Client: The target is an HTH arsR-type domain-containing protein from unclassified Armatimonadota.

Target sequence: MDEVFKALGDPTRLRIVRMLAENGEVCVCKIVDELGIGQPAVSHHIGKLKQTGLLHSRREGQWIHYSLNIEAFETRPLAFLGDIVSTARQHVGKVSAACCE

Starting antibody Fv, numbered sequentially along each chain: VH: EVQLVESGGGLVKPGGSLKLSCAASGFTISDYDMSWVRQTPEKRLEWVAMIFDYDSETYYPDSVKGRFTISRDNAKNTLYLQMSSLRSEDTAMYYCARYYEDYGFDYWGQGTLVTVSS VL: DIQMTQSPASQSASLGESVTITCLASQTIRDQLAWYQQKPGKSPQLLIYAADNLADGVPSRFSGSGSGTKFSFKISSLQAEDFVSYYCQQYLYFPLTFGGGTKLEIK

Here is the predicted structure of the unmutated complex.
């Protein structure tokens, strides 16, 4: 789980995730155009996201297309955060132990 | 200190094969995108391969695609270039290089010479 | 593929002079351009990245400028160690491509 949050903990990678969320499947060339950084750098960031299972890829000739793995987002980071918030709401106002002296 | 030391160069006949090695020290090779760049006898620089730090993707120019394979052994902190179907135009000094985001190739080895001649 | 046309191929100059080297890209590469220095018998060394940013430890007499398709590299107040070879390189798209090089010679 920490590897997923490390992968998402980068401004460039968050821009990529948002771009894919808004546009579906996107060719690497369009990602390069939108981000204004070179293809080696884009491919580096994509690799960090793919390592965690958060993206799908599809090769078409010389180009690669990327999309979000929506199921992975739903079952992993989203589910974790949802559980944390739900659990915290159940315990609003709880104080578990007295302070140490 | 960052160091890249190439080895495995030599004389080979056309159609032959050769495997180059690049031992890295002063950094962990799996944390960086790595590449091979060659310099021809005419002093032209040519990029020949890149491997990303996650081992998931490799890229090659058309001139070597299908003949060269970049790989690495993270346990040995070593980068490789497997070359096959060598041609006289592959004669060059081969450099191992580290790619850093937005910086290009920030560290280069000293090179290993490959000569393809009958 | 993006072709990089570097000029001049060679240039003579005296100590203390300034020189300018040019690279032209066959299509826009935005600012994704690097400049390298190569001393005889040595590997290339990064001088400038993103067209105009000096790499760490590079003397301020080196500078770069440009964007899109036309880029310039300037050395002010030439020192003896500067009379070596220089290359530009684009890194916007694969395949990564280099200019043909410029050899700087002392008069």

Consultant: Every structure and binding effect discussed here is inferred by computation, not measured.

Client: Does VH p.Phe52Glu/VL p.Arg30Asn/VL p.Gln32Ile leave affinity intact?

Consultant: No, predicted affinity drops. Originally, VH Phe52 rests against target Pro40, Ser43 and His44, VL Arg30 forms a salt bridge with target Asp33, and VL Gln32 hydrogen-bonds to the backbone of target Gly38. The variant cannot be placed reliably, but losing a ring, a positive charge and a hydrogen-bonding amide plausibly weakens these contacts. The starting Fv remains the working design.

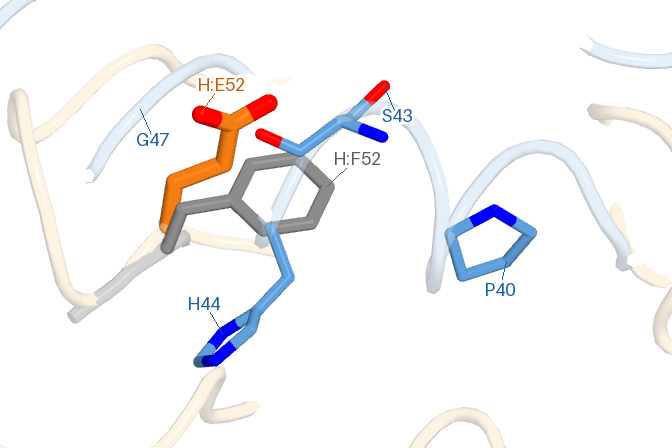
VH p.Phe52Glu is overlaid on the earlier pose near target Pro40, Ser43 and His44, with the old side chain gray, the new orange and target residues blue. These views use one predicted model apiece and draw its polar contacts as dashes; some don't hold up in repeat predictions, and the text doesn't count them.

Client: If VH p.Asp33Leu/VH p.Phe52Val/VL p.Tyr91Asp were made, would it lose grip?

Consultant: No, its modelled grip tightens, and it becomes the working design. VH Leu33 trades a hydrogen bond to target His44 for nonpolar contact with that ring and Pro40. The smaller VH Val52 touches only target Ser43, while neighboring VH Asp53 now reaches His44. VL residue 91 only grazes the target either way. A better fit around the two target rings may explain the gain, though no replacement is isolated here.

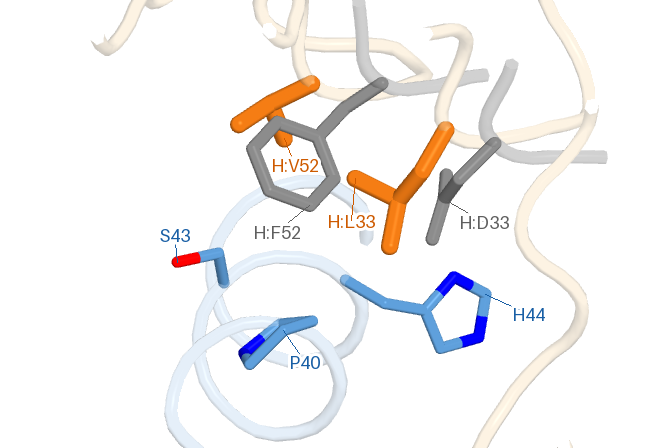
VH p.Asp33Leu/VH p.Phe52Val is shown with target Pro40, Ser43 and His44.

Client: Is VH p.Tyr99Phe/VH p.Asp102Met/VL p.Arg30His worse at binding than the working design?

Consultant: Yes, it is predicted to be worse. VL His30 loses arginine's salt bridge to target Asp33 and its contact with Gly36, probably because histidine is shorter and mostly neutral. That seems the likeliest cost, since VH Phe99 still meets target Pro40 and VH residue 102 stays peripheral.

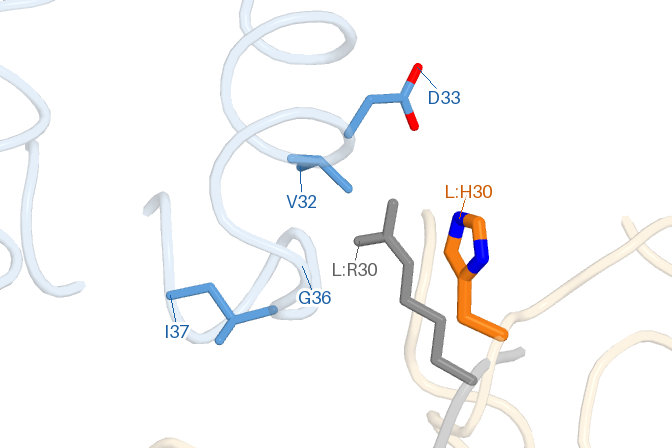
VL p.Arg30His is shown with target Asp33 and Gly36.

Client: Does the reversion VH p.Val52Phe preserve affinity?

Consultant: No, computed affinity falls. Either residue touches target Ser43, but with phenylalanine, target Gly47 contacts VH Tyr54 instead of VH Asp55, and VH Glu101 gains a hydrogen bond to target His44. The ring apparently shifts its neighbors without gaining partners of its own. Valine stays.

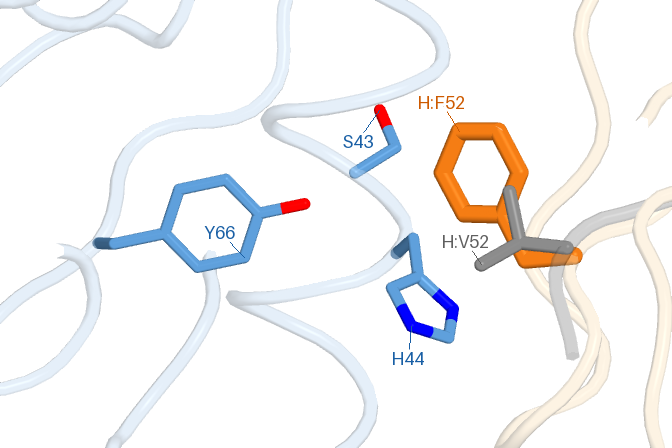
VH p.Val52Phe is shown with target Ser43, His44 and Tyr66.

Client: Would VL p.Phe94Leu loosen the hold on the target?

Consultant: Yes, the hold is expected to loosen. The backbone hydrogen bond to target Gln39 survives, but leucine loses contact with target Pro40, which VH Met50 now touches. Aromatic faces fit well against proline rings, which may be why phenylalanine does better.

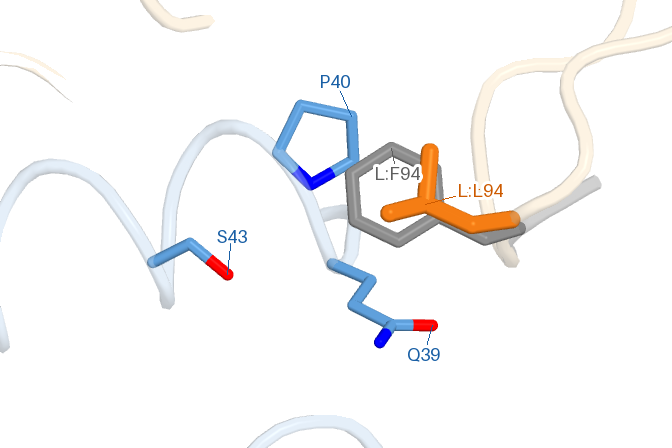
VL p.Phe94Leu is shown with target Gln39 and Pro40.

Client: Is VH p.Tyr99Phe/VL p.Leu92Asp/VL p.Phe94Leu a poorer binder than the working design?

Consultant: Yes, far poorer by prediction, with no dependable structure. It repeats the unfavorable VL Leu94 and puts a charge at VL position 92, whose backbone pairs with that of target Gln39. Stripping water from an aspartate there could add to the cost.

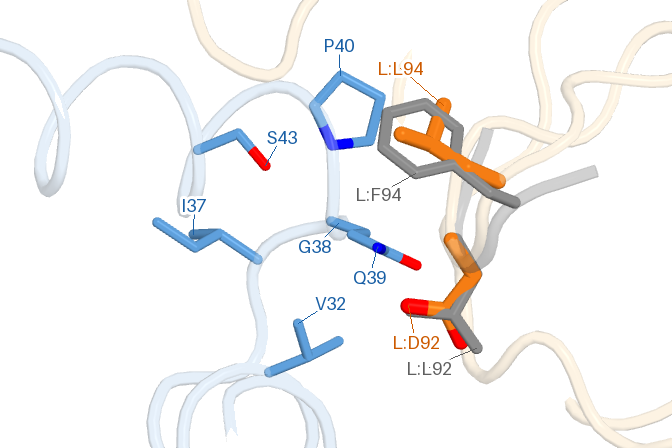
VL p.Leu92Asp/VL p.Phe94Leu is shown with target Val32, Gln39 and Pro40.

Client: Does affinity survive VH p.Tyr54Ser/VL p.Asp91Tyr/VL p.Leu96Phe?

Consultant: No, predicted affinity drops sharply. In the working design, VH Tyr54 lies against target Lys48 and Gln51, and VL Leu96 against target Pro40. Serine may be too small for the first patch, and two added rings may crowd the second, but the variant's geometry is uncertain.

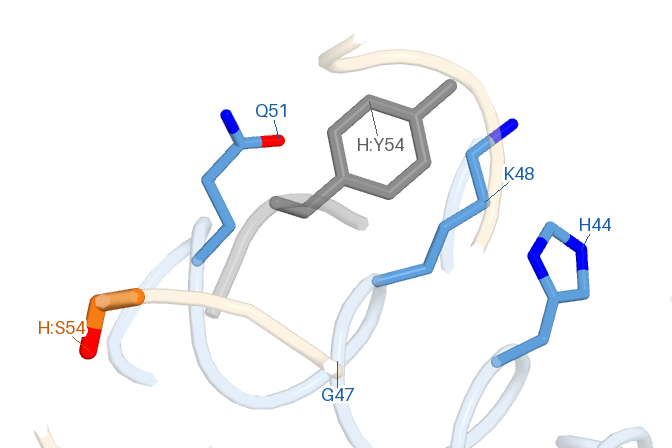
VH p.Tyr54Ser is overlaid on the earlier pose near target Lys48 and Gln51.

Client: If VH p.Asp55Lys were made, would its grip slip?

Consultant: Yes, the modelled grip loosens greatly. VH Asp55 sits against target Gly47 and forms a salt bridge with target Lys50. No trustworthy pose emerges for the variant, but reversing the charge would replace that attraction with repulsion, a likely reason for so large a loss from one replacement.

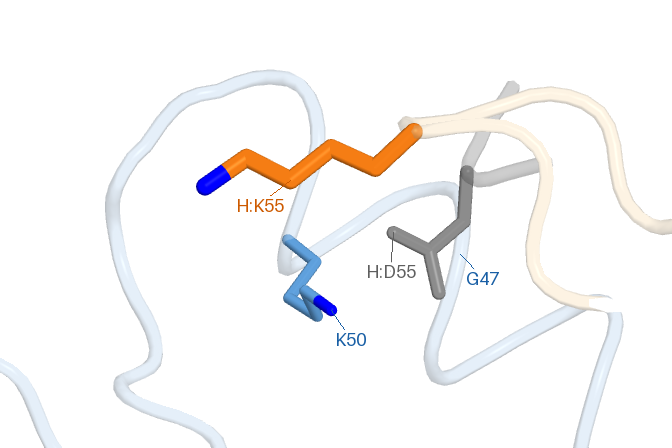
VH p.Asp55Lys is overlaid on the earlier pose near target Gly47 and Lys50.

Client: Does VH p.Asp53Tyr/VH p.Tyr54Lys/VL p.Leu92Phe bind less well than the working design?

Consultant: Yes, computed binding is weaker. VH residue 53 leaves target His44 for Gly47, Lys48 and Gln51, while VH Lys54 only brushes Gln51. VL Phe92 keeps its backbone bond and adds contact with target Val32, Gly36 and Ile37. However, VH Asp55 loses its hold on target Gly47 and Lys50, and that broken salt bridge may outweigh the added packing.

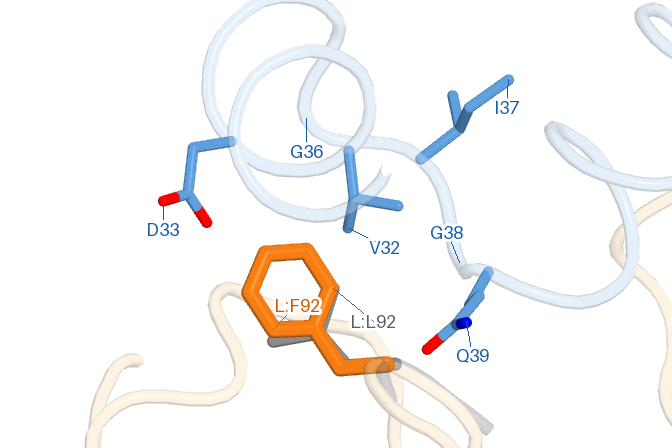
VL p.Leu92Phe is shown with target Val32, Gly36, Ile37 and Gln39.

Client: Does VH p.Tyr54Lys/VH p.Asp55Pro/VL p.Asp91Tyr leave affinity intact?

Consultant: No, expected affinity falls steeply, and the binding arrangement is unresolved. The variant removes both the ring beside target Lys48 and the acid paired with target Lys50. Its new lysine may be repelled by that positive patch, and proline may distort the loop.

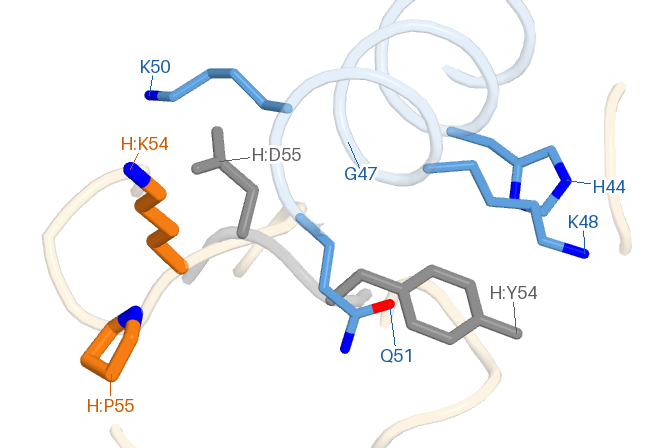
VH p.Tyr54Lys/VH p.Asp55Pro is overlaid on the earlier pose near target Lys48, Lys50 and Gln51.

Client: Would VH p.Tyr59Leu/VL p.Arg30Thr/VL p.Asp91His lose grip?

Consultant: Yes, its predicted grip weakens. VL Thr30 cannot keep the salt bridge to target Asp33, VH Leu59 loses tyrosine's faint contacts, and VL His91 stays marginal. VH Met50 gains target Pro40, but VH Asp53 and Asp55 lose packing against the target helix bearing His44 and Lys50. Any of these losses could contribute.

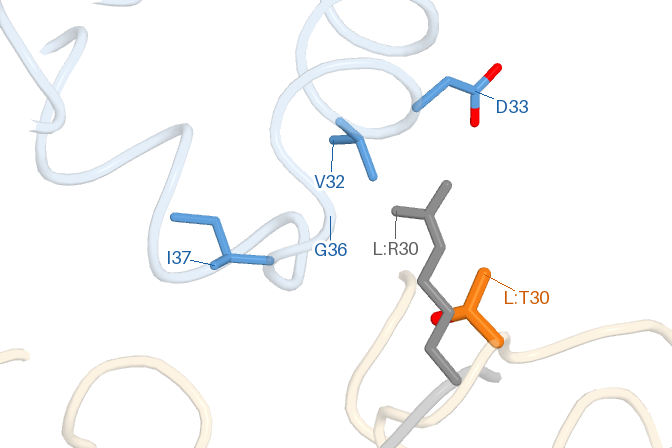
VL p.Arg30Thr is shown with target Asp33 and Gly36.

Client: Is VH p.Tyr54Ile worse at binding than the working design?

Consultant: No, it is predicted to be about equivalent. Isoleucine still covers target Lys48 and Gln51 and adds Gly47, suggesting that nonpolar bulk suffices here. VH Glu57 exchanges a salt bridge with target Arg59 for a hydrogen bond to target Tyr66, and VL Arg30 gains one to the backbone of target Ile37. The working design keeps tyrosine.

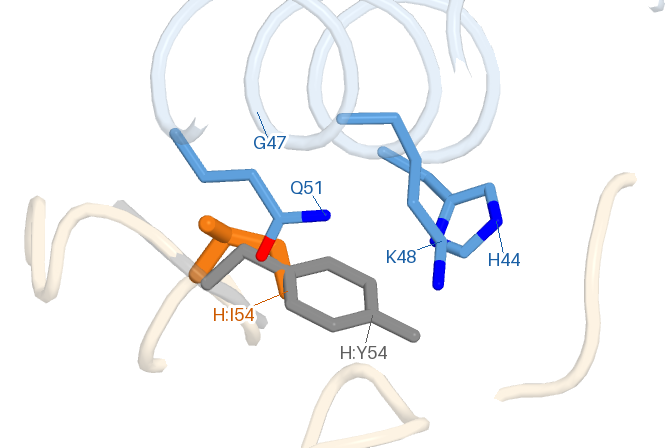
VH p.Tyr54Ile is shown with target Gly47, Lys48 and Gln51.

Client: Is affinity maintained with VH p.Glu57Asn/VL p.Asp91Leu/VL p.Phe94Ile?

Consultant: No, computed affinity is far lower. Neutral asparagine cannot reproduce the salt bridges from VH Glu57 to target Lys50 and Arg59, and VL position 94 again loses its ring beside target Pro40. Both are plausible causes, though there is no reliable pose to check them against.

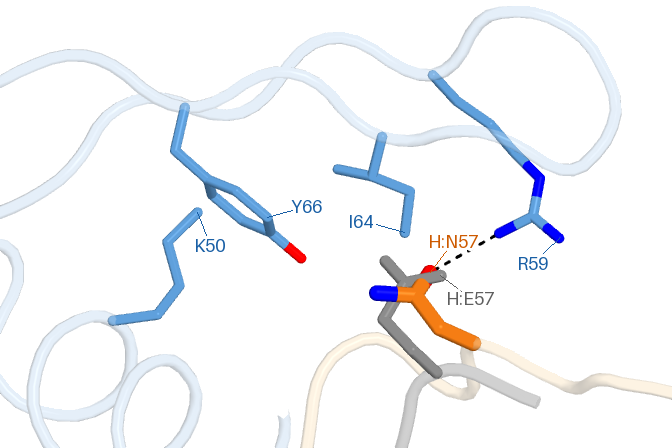
VH p.Glu57Asn is shown with target Lys50 and Arg59.

Client: If VH p.Tyr59Trp were made, would its hold weaken?

Consultant: No, its modelled hold tightens, making it the working design. Tyrosine only skims the target, whereas the larger tryptophan settles against target Ile64, probably burying more nonpolar surface. VH Thr58 gains a backbone hydrogen bond to target Arg59, and VH Glu57 leaves that arginine to hydrogen-bond with target Tyr66. VL Gln32 loses contact with target Ile37.

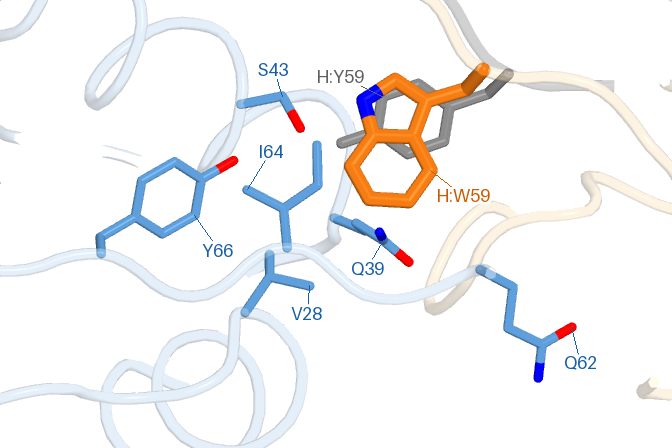
VH p.Tyr59Trp is shown with target Val28, Ile64 and Tyr66.

Client: Is VH p.Tyr99Phe/VH p.Tyr100Asn/VL p.Tyr93Leu a worse binder than that working design?

Consultant: No, it is predicted to be better, and it is carried forward. VL Leu93 keeps target Val32 and gains Gln39, giving up Cys29 and a hydrogen bond to Asp33. VH Phe99 stays on target Pro40, and VH residue 100 has no lasting contact either way. Nearby VH Glu101 now nestles against target Ala41 and His44, so the loop may sit better, but the contacts do not reveal which replacement helps.

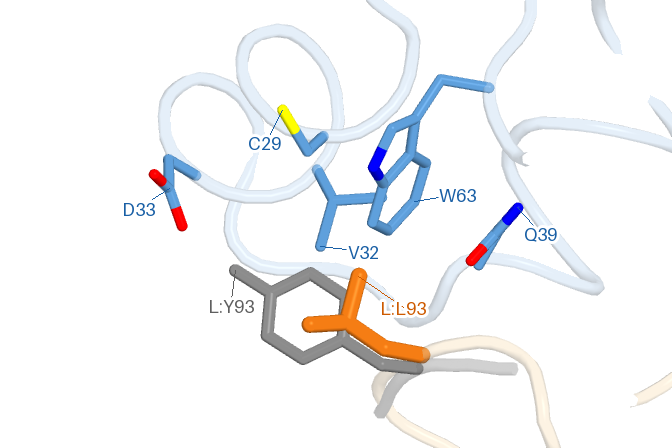
VL p.Tyr93Leu is shown with target Cys29, Val32, Asp33 and Gln39.

Client: Which design is best overall?

Consultant: That last variant, which is predicted to bind far better than the start, with moderate confidence in its interface. It carries VH p.Asp33Leu/p.Phe52Val/p.Tyr59Trp/p.Tyr99Phe/p.Tyr100Asn and VL p.Tyr91Asp/p.Tyr93Leu.

Final sequences: VH: EVQLVESGGGLVKPGGSLKLSCAASGFTISDYLMSWVRQTPEKRLEWVAMIVDYDSETWYPDSVKGRFTISRDNAKNTLYLQMSSLRSEDTAMYYCARFNEDYGFDYWGQGTLVTVSS VL: DIQMTQSPASQSASLGESVTITCLASQTIRDQLAWYQQKPGKSPQLLIYAADNLADGVPSRFSGSGSGTKFSFKISSLQAEDFVSYYCQQDLLFPLTFGGGTKLEIK

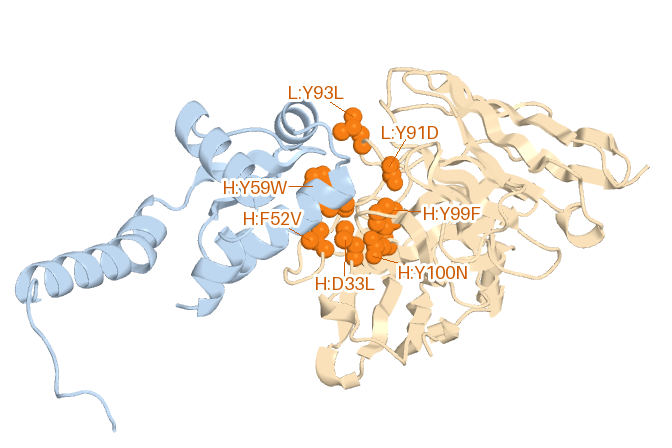
The final complex shows the target in pale blue and the binder in pale orange, with side chains that differ from the start as orange spheres.

Client: What does this target want from a binder?

Consultant: The predictions favor nonpolar side chains around target Pro40, supplied by VH Leu33, VH Phe99 and VL Phe94, with the backbones of VL residues 92 and 94 hydrogen-bonding to target Gln39. They favor acids nearby: VH Asp55 and Glu57 for target Lys50, and VH Asp53 and Glu101 for target His44. VL Arg30 suits the edge at target Asp33.

Size preferences are local. Valine beats phenylalanine at VH position 52, tyrosine or isoleucine serves at VH position 54, and tryptophan at VH position 59 reaches target Val28, Trp63 and Ile64.

Single replacements argue against lysine at VH position 55 and leucine at VL position 94. Removing VL Arg30 or VH Glu57, replacing VL Asp91, or putting an acid at VL position 92 also looks unfavorable, though that evidence comes only from combined replacements.